Fitting a nanobody to an AraC-type DNA-binding protein

The surface covered by this nanobody is a largely helical face of an AraC-type DNA-binding protein from Fodinibius, where a hydrophobic patch lies beside several lysines and an arginine. The structures and outcomes described here are model predictions, and none has been tested by experiment.

The target sequence, which may be one domain of the protein, is: MNKQRQLASIGEALSILQDEVCHIITVQYWAQAVGYECSKKFSNVFRNEFGKRPQPVLISFRTRKAIALVRKSNLSNYEIAQKLKLRNEKGLYQFVKEQTGHSPTAIQNMVASDYQRLQKRLCNKISE

The starting nanobody is: EVQLVESGGGLVQAGGSLRLSCVASGITSDYEVMAWYRQPPGNERDWVATIFDGFPFSADSVKGRFTVSRDNAKNTLYLQMNSLEPEDTATYYCWDFDVEIWGQGTLVTVSS

Computed backbone of the complex, before any changes:
């Protein structure tokens, strides 16, 4: 029976996100990946267990992945957008700019101390 | 060059405690997303715990027994393991989400 593969507990929610950050683009997809049919129930259980809403956590992980890929220079912005399931290079620009206040090019060229400060600011976004 | 080095593994009797360390070289920050995983003999690597923005998250199987923490000044991730059981026998690995690297692992053996 295949139900065992779908009976992940809320305690596994973060590990599933860590492993699949490029594919889990919404709280609905995250909920389904963990084994919840209803994203509202997933969000309530997640908040009760972890004291955080799932959306800011999801966005923080995806933002961290995006800026890490931008700094690696091995992938084009087109390839990064595809990897993260964003529509195109403009979609990547908009996502990164909205979440960090900086363009992908600015992040790529950022000195290490400013980049580390940016990463710290992303963590603070998950506070309520 | 960024490297993660785990230490603190060893042989311990059931009910005992160990503290694992993961030292990150070449990384300085107050904000990292880091995790512990373990690979039991003959099995797949399983998630144990993650520290994210100072908040610990842990697998149900270790909740209440294992505590993940980080000392930013030492750039070191810790895993305090209490009330160890034979089922906790595994090679424990450190993972850094931001740089996507694994450490070499440290073996923990829990005897009955």
């Amino acid at each position: 029976m295949n139900k065992q593969r779908q009976l992940a507990s809320i305690g596994e929610a973060l590990s599933i996100l860590q492993d699949e950050v490029c594919h889990i683009i919404t709280v609905q997809y995250w909920a389904q990946a963990v084994g919840y049919e209803c994203s509202k129930k997933f969000s309530n259980v997640f908040r009760n267990e972890f004291g955080k809403r799932p959306q800011p956590v999801l966005i923080s992980f995806r933002t961290r992945k995006a800026i890490a890929l931008v700094r690696k220079s091995n992938l084009s912005n087109y390839e990064i957008a595809q990897k993260l399931k964003l529509r195109n290079e403009k979609g990547l620009y908009q996502f990164v700019k909205e979440q960090t206040g900086h363009s992908p090019t600015a992040i790529q060229n950022m000195v290490a101390s400013d980049y580390q400060r940016l990463q710290k600011r992303l963590c603070n976004k998950i506070s309520e | 060059e960024v490297q993660l080095v785990e230490s603190g593994g060893g042989l311990v009797q059931a009910g005992g405690s160990l503290r694992l360390s993961c030292v990150a070289s070449g990384i300085t920050s107050d904000y990292e997303v880091m995790a512990w995983y373990r690979q039991p003999p003959g099995n797949e690597r399983d998630w144990v715990a993650t520290i994210f923005d100072g908040f610990p998250f842990s697998a149900d199987s270790v909740k209440g027994r294992f505590t993940v923490s980080r000392d930013n000044a030492k750039n070191t991730l810790y895993l305090q393991m209490n009330s160890l059981e034979p089922e906790d026998t595994a090679t424990y690995y450190c993972w850094d989400f931001d740089v996507e690297i694994w450490g070499q692992g440290t073996l923990v053996t829990v005897s009955s």

Residues are numbered sequentially along each chain, without an antibody numbering scheme. At the start, the binder's CDR2 loop covers target L14, F50, V57 and I126, while CDR1 and CDR3 meet around target F61 and R64. Framework residues add polar contacts, including hydrogen bonds from binder Y37 to target Q18 and D19. Each round changes the baseline, meaning the best design so far, and is judged against it.

Round 1 tests Y31F in CDR1. The tyrosine rests against target K120 and C123 and forms a backbone hydrogen bond with R64. Taken alone, the Y31F variant is predicted to bind about as tightly as the baseline, which stays unchanged. F31 has no lasting contact, but binder E32 now meets target K120 and binder F57 meets target F46. These gains may offset the loss.

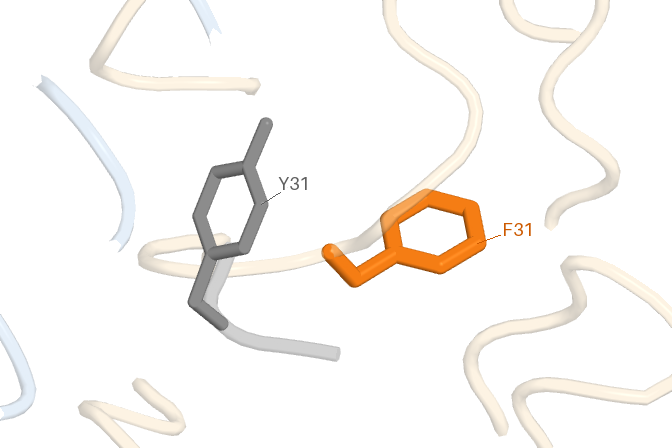
Y31F is shown with the old binder laid onto the new pose and no target residue near enough to draw; close-ups use gray for the old side chain, orange for the new and blue for the target. Throughout, dashed lines are the polar contacts of just the one model drawn; the text goes by what most predictions agree on, which may be fewer bonds.

Round 2 makes V33G, removing a CDR1 side chain that lies against target F61 and R64. The predicted result is much poorer binding, and the substitution is dropped. The variant cannot be placed reliably on the target. Glycine probably leaves a gap beside the F61 ring, and it may also loosen the loop.

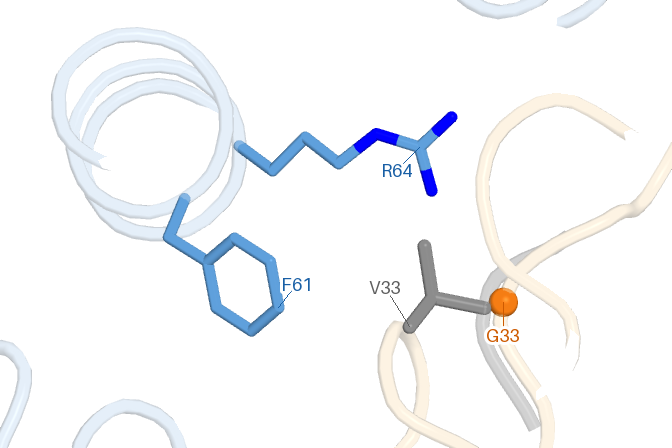
V33G is shown with target F61 and R64.

Round 3 combines T50L/D53I in CDR2. T50 touches target L14 and Q18 and hydrogen-bonds to the latter, while D53 sits against target C123 and I126. Set against the baseline, this variant is expected to bind more weakly, and it is discarded. No dependable binding arrangement emerges. Leucine cannot supply the threonine's hydrogen bond, and isoleucine removes a charge near a basic surface, but either substitution could be responsible.

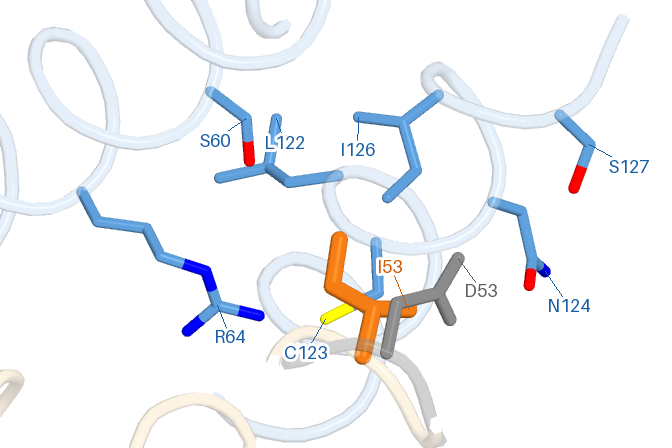
D53I is shown with the variant laid onto the earlier pose, among target residues including R64, C123, I126 and S127.

Round 4 tests Y31L/D98M. Y31 contacts target R64, K120 and C123, and D98 in CDR3 forms a salt bridge with the same arginine. With both substitutions in place, the binder is predicted to hold the target far more loosely, so neither is kept. Its position becomes uncertain. Methionine cannot pair with the arginine's charge and leucine lacks the tyrosine's broad ring, although their separate costs are unknown.

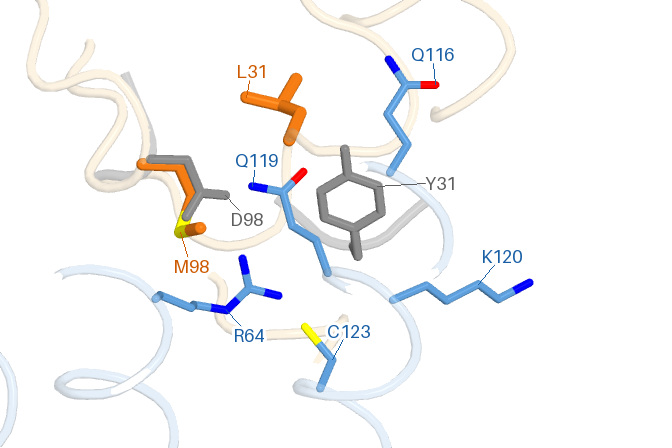
Y31L/D98M is shown with the variant laid onto the earlier pose, near target R64, Q116, Q119, K120 and C123.

Round 5 introduces V99D at a CDR3 position with no persistent target contact. Relative to the baseline, V99D makes the predicted interaction stronger, and the variant becomes the new baseline. D99 forms a salt bridge with target K72. CDR1 also gains contacts: S29 and D30 form backbone hydrogen bonds with target Q116 and Q119, respectively, and D30 pairs with target R64. The likely lesson is that an unused position near a lysine can take an acid profitably, though the CDR1 contacts may share the credit.

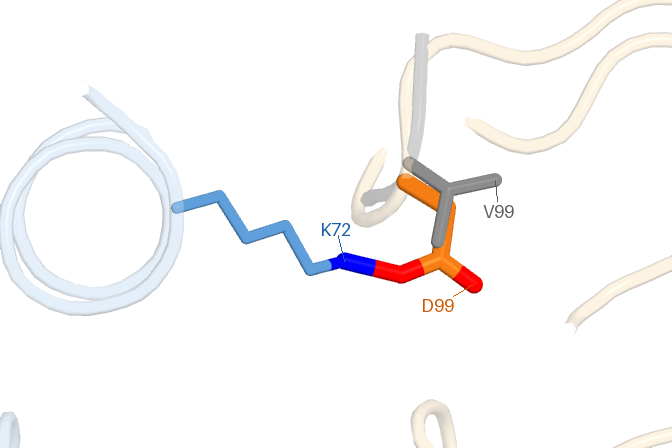
V99D is shown with target K72.

Round 6 tries T28E in CDR1, where threonine only grazes target K72, Y115, Q116 and Q119. By itself, T28E is expected to leave binding about where it was, and it is not carried forward. E28 gains a salt bridge with target R71 and a backbone hydrogen bond with K72. An exposed ion pair competes with water, and a long side chain loses freedom in forming it, which may explain why these contacts bring no advantage.

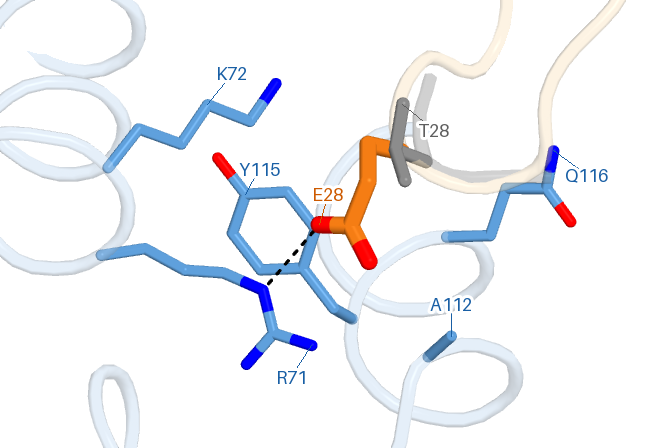
T28E is shown with target R71, K72, A112, Y115 and Q116.

Round 7 makes F55I in CDR2, replacing a ring that leans on target K52. The computed verdict is essentially unchanged binding, so the baseline keeps F55. Isoleucine lies against the same lysine. Much of a lysine side chain is hydrocarbon, and it apparently accepts an aliphatic neighbor as readily as an aromatic one.

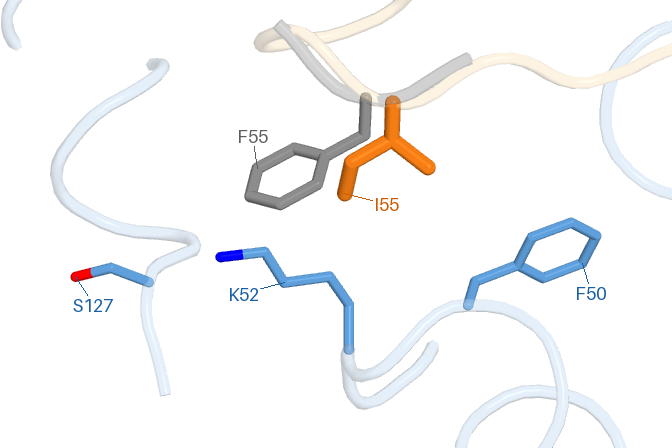
F55I is shown with target F50, K52 and S127.

Round 8 pairs I27T/F57M. In the current baseline, I27 of CDR1 touches target A112 and has a backbone hydrogen bond with Q116, while F57 of CDR2 covers target L14 and F50. Of the two designs, the variant is predicted to be the weaker binder, and it is set aside. T27 keeps no regular contact, whereas M57 retains both partners. The cost could come from the lost CDR1 contacts, from a flexible methionine fitting less well than a ring, or from both.

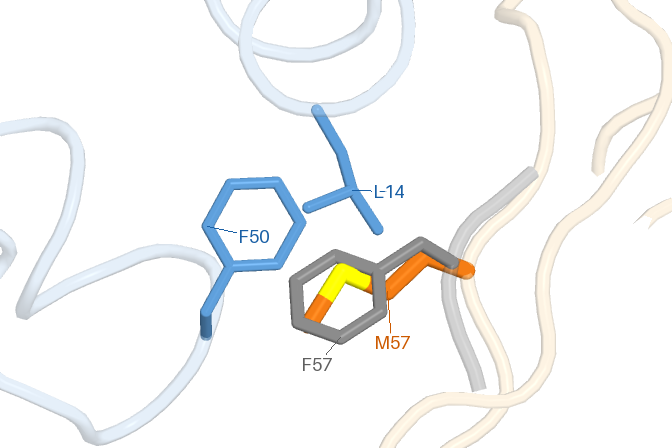
F57M is shown with target L14 and F50.

Round 9 tests F97E in CDR3. The phenylalanine nestles against target V21, F61 and R64. Once it becomes glutamate, the binder is expected to bind far more loosely, and the baseline stands. The modelled complex has no reliable geometry. Although an arginine is nearby, placing a carboxylate against valine and phenylalanine probably sacrifices nonpolar packing and strips water from a charge.

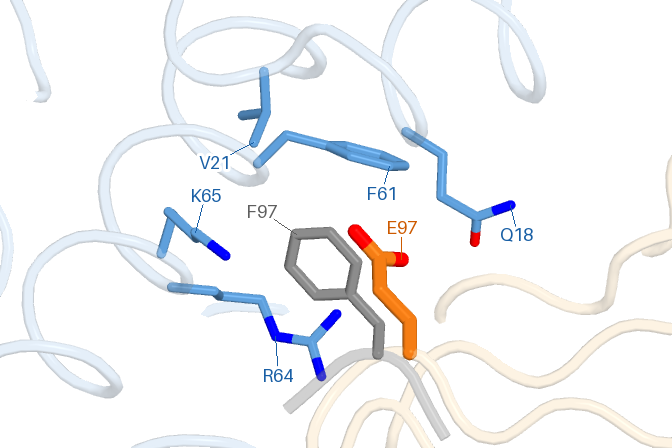
F97E is shown with target Q18, V21, F61, R64 and K65.

Round 10 puts F97I at the same site, again replacing the ring that meets target V21, F61 and R64. Relative to the baseline, the predicted interaction is much weaker, and F97 stays. This variant also lacks a trustworthy placement. With both glutamate and isoleucine faring badly, hydrophobicity alone seems insufficient: the site probably needs the reach and flat face of an aromatic ring.

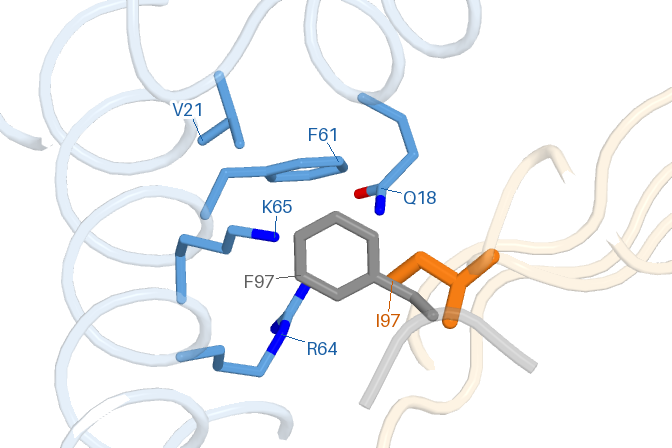
F97I is shown with target Q18, V21, F61, R64 and K65.

Round 11 shortens a CDR1 acid with E32D. The glutamate forms a salt bridge with target K120 and touches C123. Taken alone, the E32D variant is predicted to bind more tightly, and it becomes the baseline. D32 hydrogen-bonds to target Q119, and binder Y31 recovers its starting contacts with R64, K120 and C123. Binder I27 and S29 lose their backbone hydrogen bonds with target Q116, and D30 loses its salt bridge with R64. The shorter acid appears to make room for the tyrosine, an exchange that seems worth the lost ion pairs.

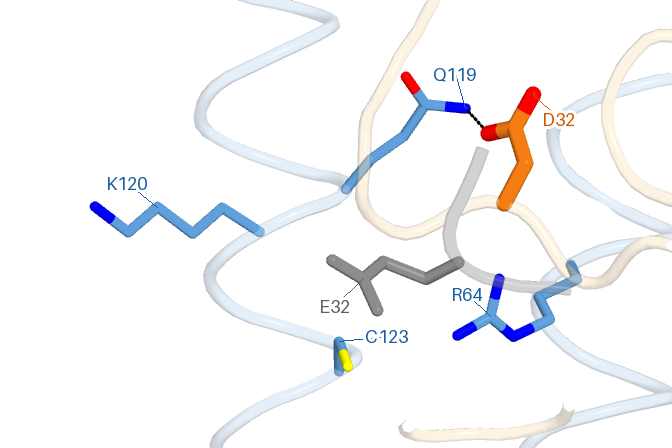
E32D is shown with target R64, Q119, K120 and C123.

Round 12 combines S29A/E100D. S29 in CDR1 rests on target Q119, and E100 in CDR3 forms a salt bridge with target K65. The predicted result is improved binding, and both substitutions join the baseline. Yet A29 has no consistent contact, and D100 only brushes K65. These contacts do not explain the gain, and neither substitution can be credited separately.

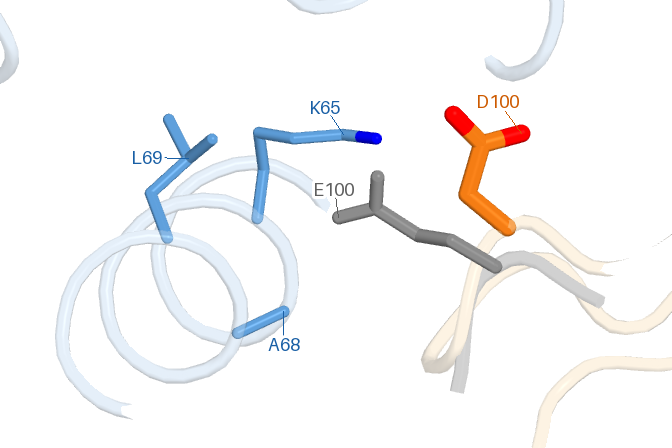
E100D is shown with target K65, A68 and L69.

Round 13 returns to T28E, now in a baseline where the threonine lies against target Q116. In this comparison, the variant is predicted to bind far more weakly, and T28 is retained. E28 scarcely reaches Q116, binder Y31 loses contact with target Q116 and Q119, and binder D32 loses its hydrogen bond to Q119. The same substitution was neutral in round 6. Since then CDR1 has changed its contacts, and the threonine may now help support the loop, so an earlier result need not transfer to a new baseline.

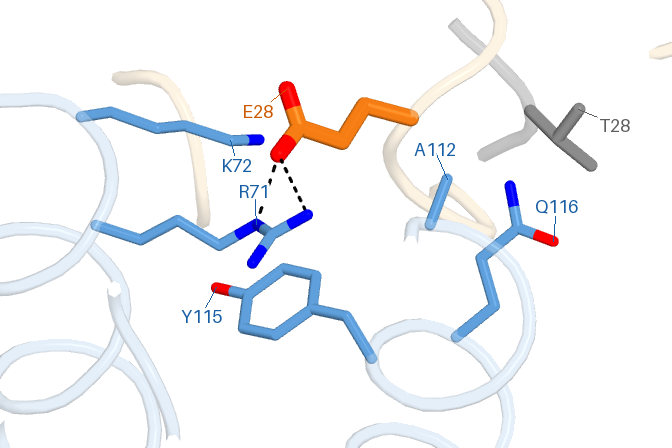
T28E is shown with the old binder laid onto the new pose, near target R71, K72, A112, Y115 and Q116.

Round 14 revisits F55I, with the phenylalanine still resting on target K52. With isoleucine in place, the binder is expected to bind much as before, and the baseline is unchanged. I55 makes only glancing contact with the lysine this time, suggesting that close packing here contributes little.

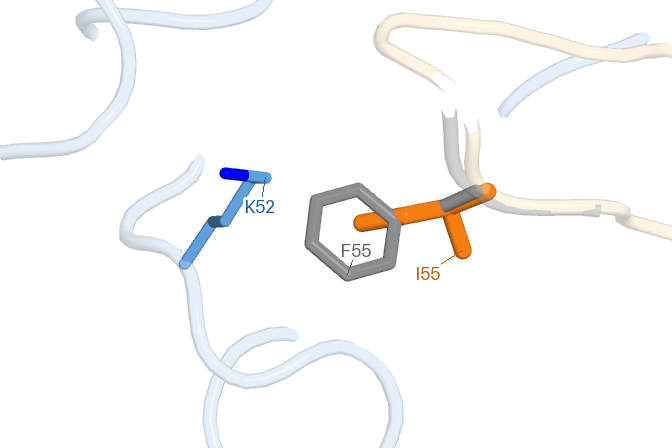
F55I is shown with target K52.

Round 15 tests D30T/F55H. Binder D30 lightly touches target Q116, and F55 lies against target K52. Relative to the baseline, the pair weakens the predicted interaction and is not kept. The binder shifts, T30 meets target Q119 and C123, and H55 has no stable partner. Binder A29 gains contact with Q116, and D32 reaches C123 and forms a salt bridge with R64. However, binder Y31 loses its hydrogen bond with R64 and its packing against Q116 and Q119. Displacing the tyrosine may outweigh the gains, though either substitution could cause it.

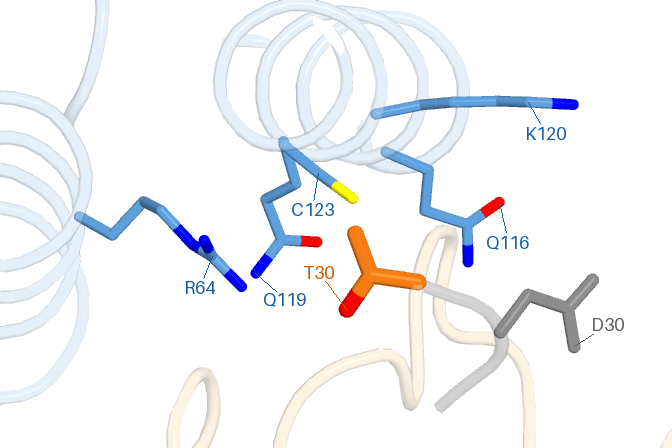
D30T is shown with target R64, Q116, Q119, K120 and C123.

Round 16 makes D30N, exchanging the acid that skims target Q116 for an amide of similar size. On its own, D30N is predicted to make binding much weaker, and it is dropped. N30 settles against Q116 and hydrogen-bonds to its backbone, while binder D32 gains contact with target C123 and binder D53 hydrogen-bonds to target S127. Binder Y31, however, loses its contacts with R64, Q116 and K120. Both replacements of D30 remove a negative charge and coincide with a disturbed tyrosine, so the aspartate may help position the loop despite touching little itself.

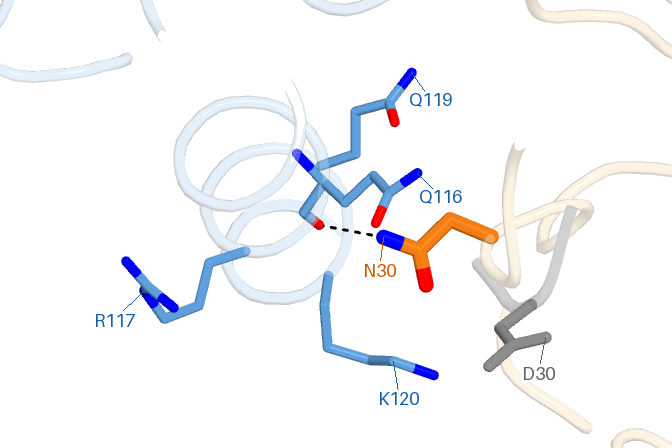
D30N is shown with target Q116, R117, Q119 and K120.

Round 17 combines Y31L/V33F. Binder Y31 now spans target Q116, Q119, K120 and C123 and keeps its backbone hydrogen bond with R64, while V33 sits against target F61 and R64. The computed outcome is far poorer binding, and the baseline stands. F33 keeps the valine's partners, but L31 has no lasting contact and the binder moves. Binder D30, D32 and F55 gain contacts with target K120, C123 and L14, respectively, while D32, T50 and F52 lose theirs with Q119, L14 and S60. The larger ring may crowd its site, or leucine may fail to replace the tyrosine; the pair cannot distinguish these causes.

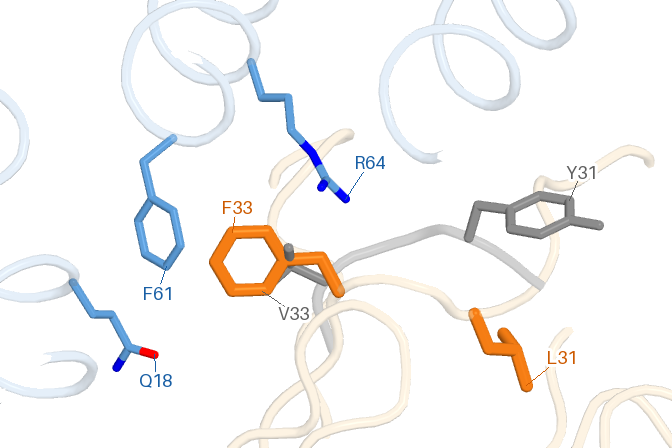
Y31L/V33F is shown with the old binder laid onto the new pose, near target Q18, F61 and R64.

The best design overall is the baseline from round 12, carrying S29A/E32D/V99D/E100D. It has a confidently modelled interface and is predicted to bind far better than the starting nanobody.

Its sequence is: EVQLVESGGGLVQAGGSLRLSCVASGITADYDVMAWYRQPPGNERDWVATIFDGFPFSADSVKGRFTVSRDNAKNTLYLQMNSLEPEDTATYYCWDFDDDIWGQGTLVTVSS

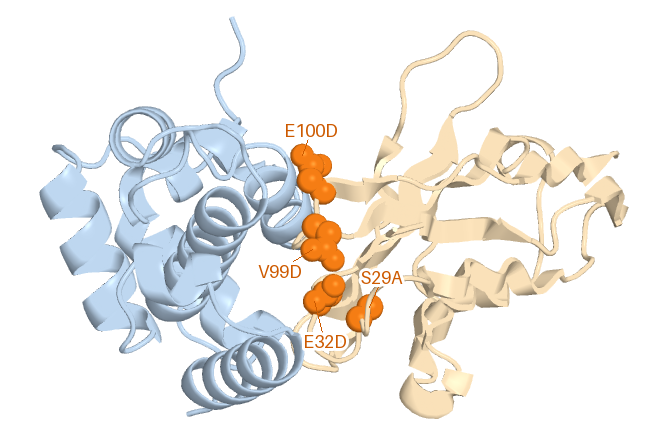
The whole final complex shows the target in pale blue, the binder in pale orange and the side chains that differ from the start as orange spheres.

For this target, the predictions favor a closely fitted nonpolar center with acids around it. Binder F97 and V33 cover target F61 and R64, with an aromatic ring preferred at 97 and a compact hydrophobic side chain the best-supported choice at 33. Binder F52 and F57 extend the nonpolar cover, and Y37 and T50 hydrogen-bond to target Q18, although none of these four is tested alone. Binder D98 and D99 supply negative charges for target R64 and K72. In CDR1, the predictions favor T28, D30 and the short acid D32, which appear to keep Y31 seated along the target helix from Q116 to C123. Position 55 is more forgiving and accepts phenylalanine or isoleucine. The changes to avoid are stripping the side chain from 33, replacing the ring at 97, neutralizing D30, and adding contacts in CDR1 at the price of unseating Y31 once it lies along that helix.